The site on this YbaB/EbfC family nucleoid-associated protein from Nocardia poses a mixed chemical problem. Its helices present a long stretch of aliphatic and aromatic side chains bordered by charged groups, while a neighboring strand offers backbone hydrogen bonds. A binder has to cover the greasy surface without burying polar groups unpaired.

Target sequence: MKTMGVSRVAISNPDELNDLVNKTFDQIKAFEDRAHSALLHASTQSFTGTSRDKQVTATVSGDGRMVLGVRLERGFGDLSRPAWALADDIDIACAGIVEAIRDARRQAVSNSIQQLAREFPEAFELLKDLEQ

Starting minibinder, 82 residues: MKIEYSLTKEEDPKKGEVSFTFTKTVEDDDGKVVKVKVKVKSKKKNQKKAIKKLLKIMMVVSILILLYFFFGLDDDVFFFLL

All structures and outcomes here came from computational prediction, and none from an experiment. Each candidate was built on the best design so far, called the reference, and compared with it. Mutations always refer to the binder.

## Candidate 1: L81F

L81F was predicted to be neutral. In the binder's second helix, leucine had rested against target V109, whereas phenylalanine reached target I113. One hydrophobic contact replaced another, and the starting design remained the reference.

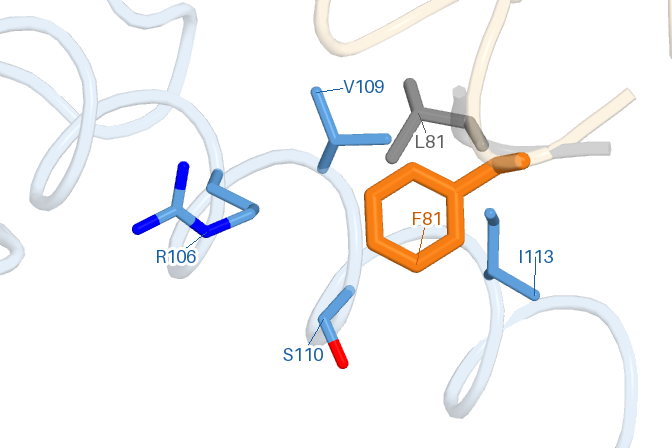
L81F beside target V109 and I113, with the old side chain in gray, the new one in orange and target residues in blue. Each close-up shows one of several predicted models, with close polar atoms joined by dashes; the description keeps to bonds found in a majority of the models.

## Candidate 2: L7H

Predicted binding was unchanged by L7H, which was not kept. Histidine retained this first-strand position's contact with target V21, although the binder's pose shifted. The site apparently tolerated a more polar side chain.

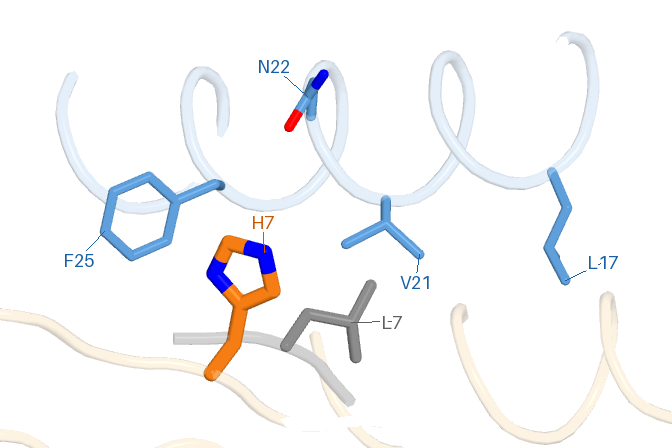
L7H with target L17, V21 and F25.

## Candidate 3: F70E/L82E

With F70E/L82E, the modelled interface deteriorated, and the pair was discarded. F70, in the first helix, had covered target L39, L40 and D63, while the terminal L82 only grazed target E131. The mutant could not be placed reliably. Putting a carboxylate near leucines and an aspartate could explain the loss, but neither mutation was tested alone.

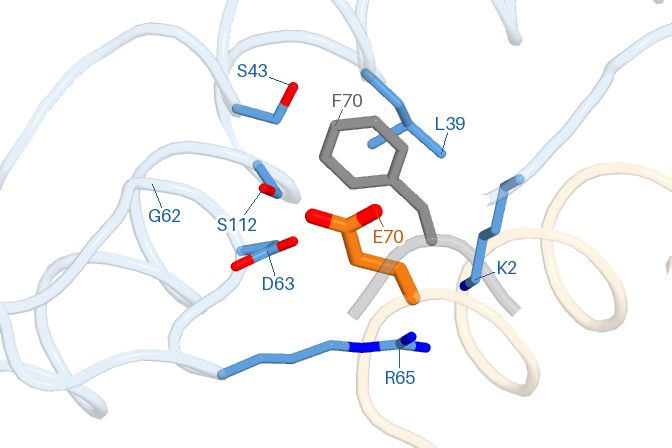
F70E with target L39, S43, D63 and R65.

## Candidate 4: E4D

E4D left predicted binding unchanged and was dropped. This first-strand glutamate had brushed target R8, and the shorter aspartate brushed target V6 instead, so little seemed to be at stake.

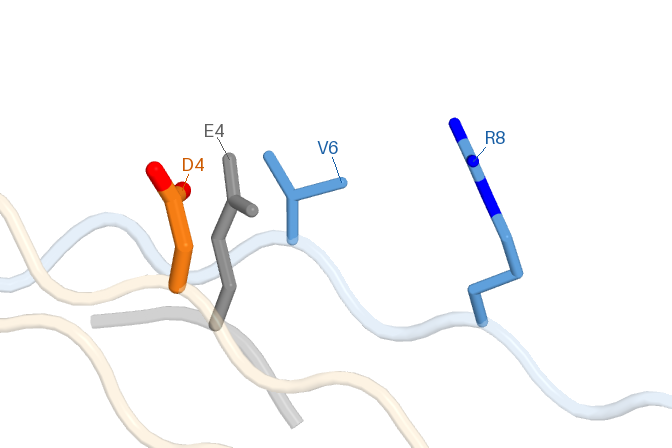
E4D with target V6 and R8.

## Candidate 5: L82M

The prediction for L82M was neutral. Like leucine, methionine at the binder's tail made only glancing contact with target E131. The reference kept its leucine.

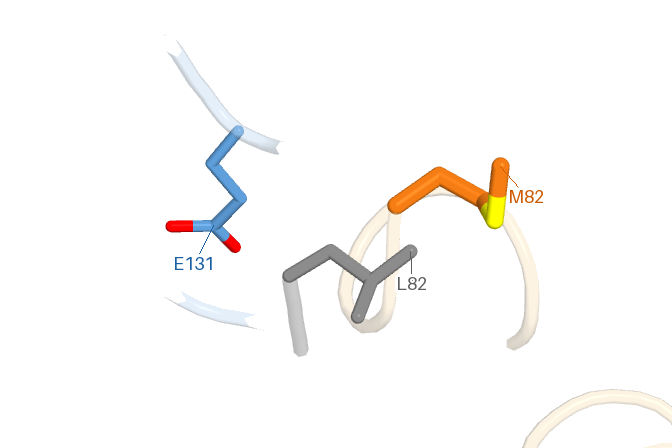
L82M with target E131.

## Candidate 6: L82F

L82F was also predicted to be neutral and was set aside. The ring lost the faint contact with target E131 and found no consistent partner, suggesting that extra hydrophobic bulk had little to cover here.

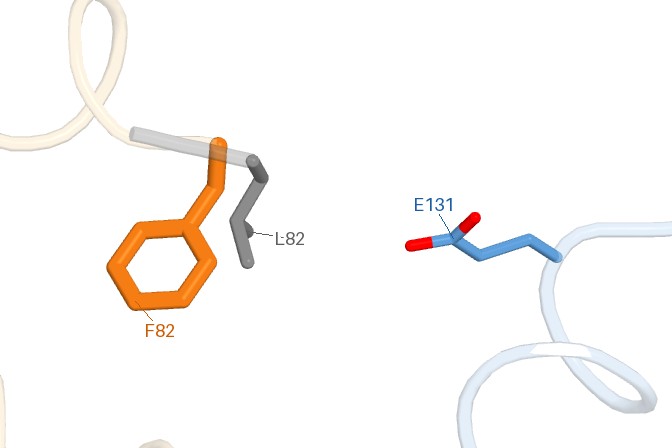
L82F with target E131.

## Candidate 7: K48R

K48R made no difference to predicted binding and was not adopted. In the first helix, arginine preserved lysine's contact with target L20 and added a salt bridge to target E16. Meanwhile, binder L7 and F22 lost hydrophobic contacts and M58 and V60 gained some. The new ion pair brought no net advantage.

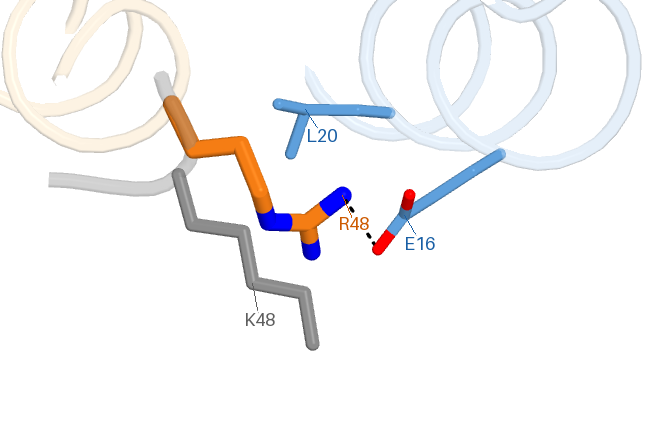
K48R with target E16 and L20.

## Candidate 8: I3T

The modelled interface held steady with I3T. Near the start of the first strand, isoleucine had skimmed target V6, S7 and E32, and threonine skimmed target M1, M4 and G5. Neither was closely engaged, and the reference stood.

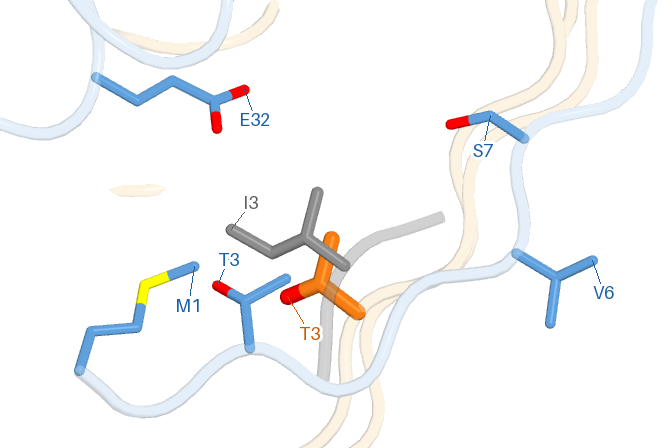
I3T with target M1, V6, S7 and E32.

## Candidate 9: V60A

V60A was predicted to be beneficial and became the reference. Both side chains lay against target A123, L126 and L127, so the contacts alone did not explain the gain. Alanine favors helices more than branched valine does, and it may have steadied the binder's first helix or allowed a closer fit.

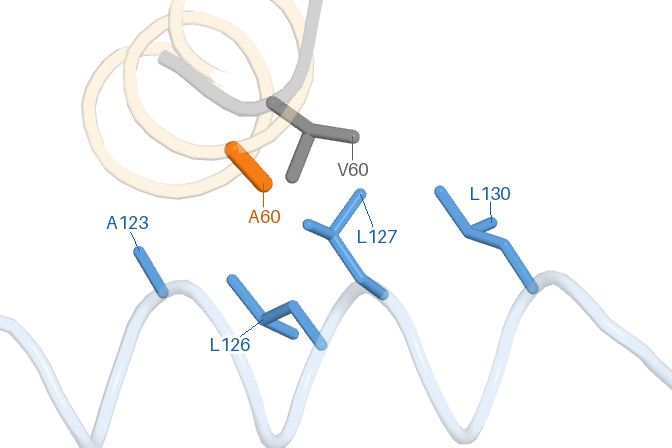
V60A with target A123, L126 and L127.

## Candidate 10: I63P

I63P sharply reduced predicted binding and was rejected. Isoleucine had nestled among target F31, F124 and L127, but with proline the model found no trustworthy arrangement. Proline lacks a backbone NH, so it probably distorted the first helix as well as removing a well-fitted side chain.

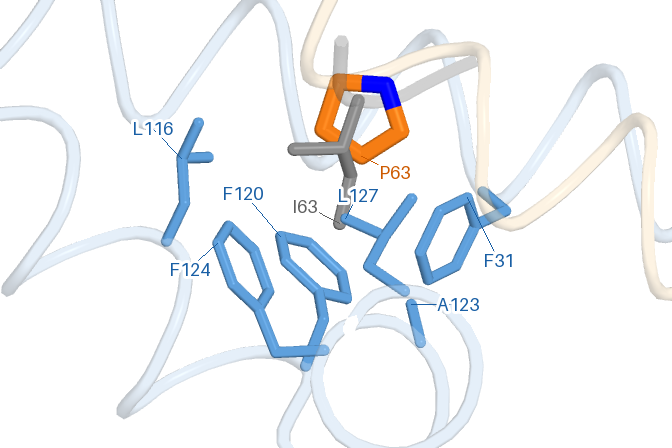
I63P with target F31, F120, F124 and L127.

## Candidate 11: M59Q/F70H

The modelled interface improved with M59Q/F70H, and both first-helix mutations were carried forward. Glutamine kept methionine's contact with target F31 but lost that with Q27. Histidine gave up target L40, stayed against L39 and D63, and retained the backbone hydrogen bond to R65. It also hydrogen-bonded to target S43, which phenylalanine had merely touched.

A polar ring plausibly suited this partly polar patch better than the glutamate of candidate 3. However, binder I57 and I63 also gained contacts, L66 lost one, and the credit could not be divided between the mutations.

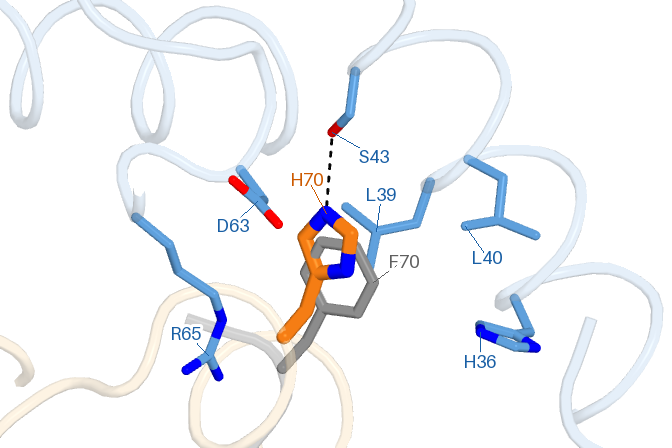
F70H with target L39, S43, D63 and R65.

## Candidate 12: F22M

Predicted binding improved with F22M, which joined the reference. Methionine in the second strand met the same target residues as the ring had, F25 and I28. Elsewhere, binder M58 reached target I28 and L66 regained target L39, while Y5 lost target K29. The flexible side chain may have let the surfaces settle together.

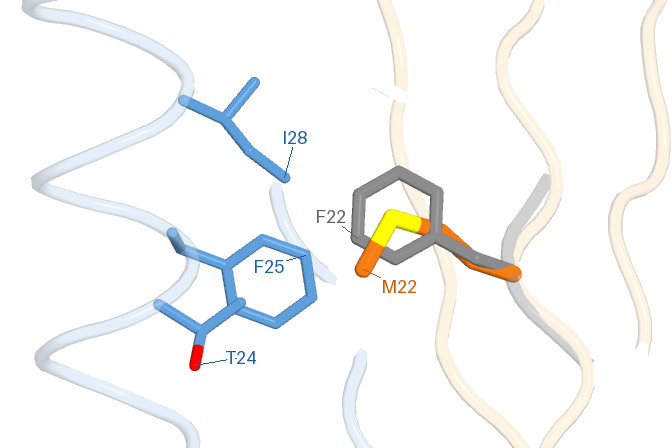
F22M with target T24, F25 and I28.

## Candidate 13: S6N

S6N was neutral in the prediction and was not retained. This first-strand serine had lightly touched target A10 and F25, and asparagine only A10. Neither polar side chain appeared to contribute much.

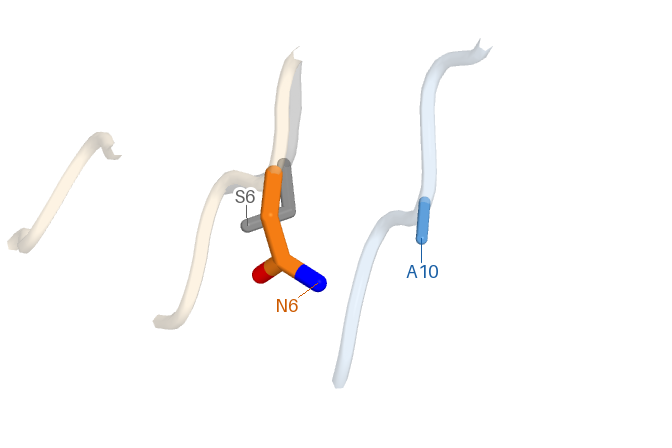
S6N with target A10.

## Candidate 14: K24L/K56E

K24L/K56E was predicted to be strongly deleterious and was discarded. K24, in the second strand, had formed a salt bridge with target E32, and K56, in the first helix, another with target E122. Leucine made no lasting contact, and glutamate just grazed target L126. Losing both ion pairs and placing an acid near target E122 probably cost the design, though each mutation's share was unknown.

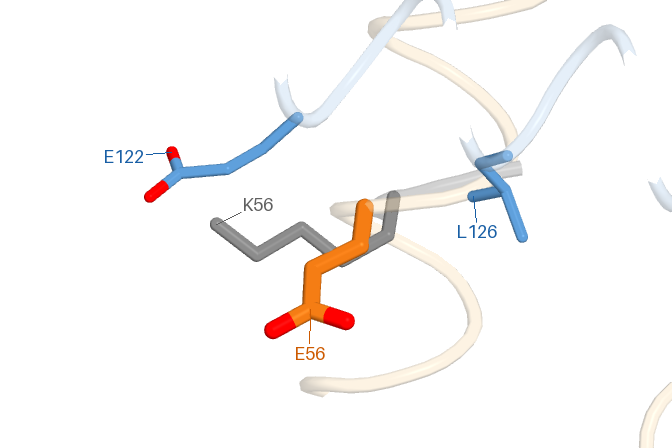
K56E with target E122 and L126.

## Candidate 15: V36T/F71H

Predicted binding was unchanged with V36T/F71H, and the reference stayed. Third-strand position 36 had no stable target contact either way. At the end of the first helix, histidine kept contact with target D63, A108, V109 and S112 but lost L39 and the backbone hydrogen bond to R105. New hydrogen bonds to target S112 and the D63 backbone may have compensated.

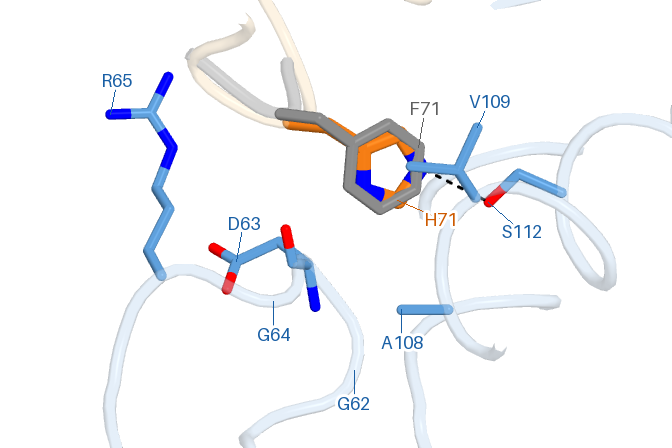
F71H with target D63, A108, V109 and S112.

## Candidate 16: I63Y

The modelled interface deteriorated greatly with I63Y, so isoleucine was kept. It had sat among target F31, F120 and F124. Tyrosine retained F31 but reached toward target A35, S112 and L116, hydrogen-bonding to the S112 backbone. Binder A60, L67 and F69 each lost an interaction, despite gains elsewhere. As with proline, the likely problem was shape, here a ring too long for the pocket.

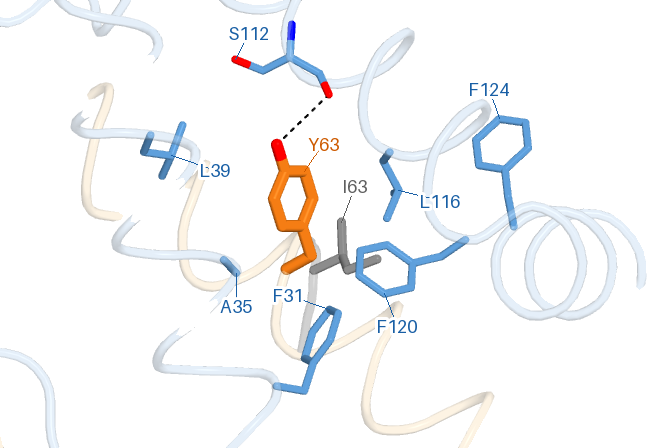
I63Y with target F31, S112, L116, F120 and F124.

## Candidate 17: I57K

I57K was predicted to be neutral and was not adopted. The first-helix isoleucine had leaned on target L126, which lysine scarcely reached. That contact was apparently dispensable.

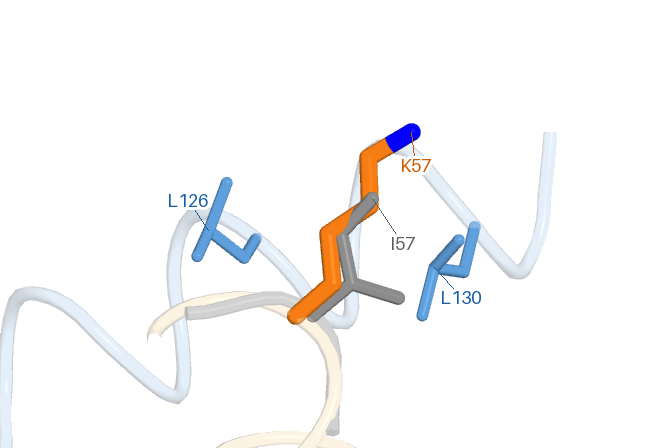
I57K with target L126 and L130.

## What the predictions favor

The best design was candidate 12, carrying F22M/M59Q/V60A/F70H. Its predicted binding was greatly improved over the start, and its interface was modelled with confidence.

Final sequence: MKIEYSLTKEEDPKKGEVSFTMTKTVEDDDGKVVKVKVKVKSKKKNQKKAIKKLLKIMQAVSILILLYFHFGLDDDVFFFLL

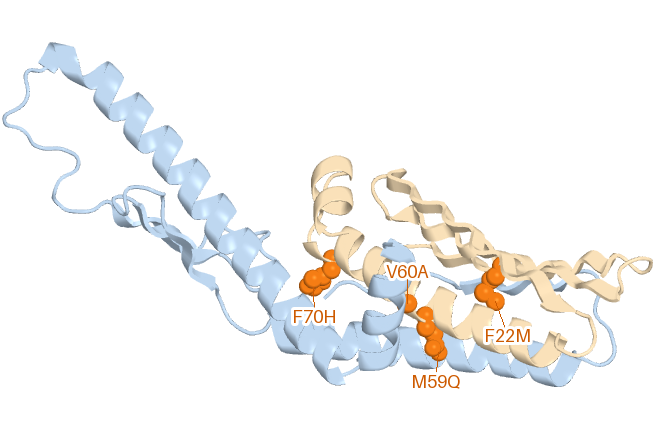
The final complex, with the target in pale blue, the binder in pale orange and side chains that differ from the start as orange spheres.

The predictions favored a binder helix laid along the target's hydrophobic face, with I51, L55, I63, L66 and L67 supplying aliphatic contacts. Position 63 preferred isoleucine among the target's phenylalanines, and position 60 preferred a small alanine against target A123, L126 and L127. Histidine at 70, beside target S43, was favored together with glutamine at 59, while 71 accepted either ring tried.

Alongside the helix, the binder's first strand paired with target R8, A10 and S12 through its backbone. Binder Y5 and a flexible methionine at 22 covered target F25 and I28, and lysines at 24 and 56 matched target E32 and E122.

The changes to avoid were proline or tyrosine at 63, replacing both of those lysines, and the glutamate pair at 70 and 82. Mutations at lightly engaged positions gained nothing on their own, and a new salt bridge or hydrogen bond did not guarantee a better modelled interface.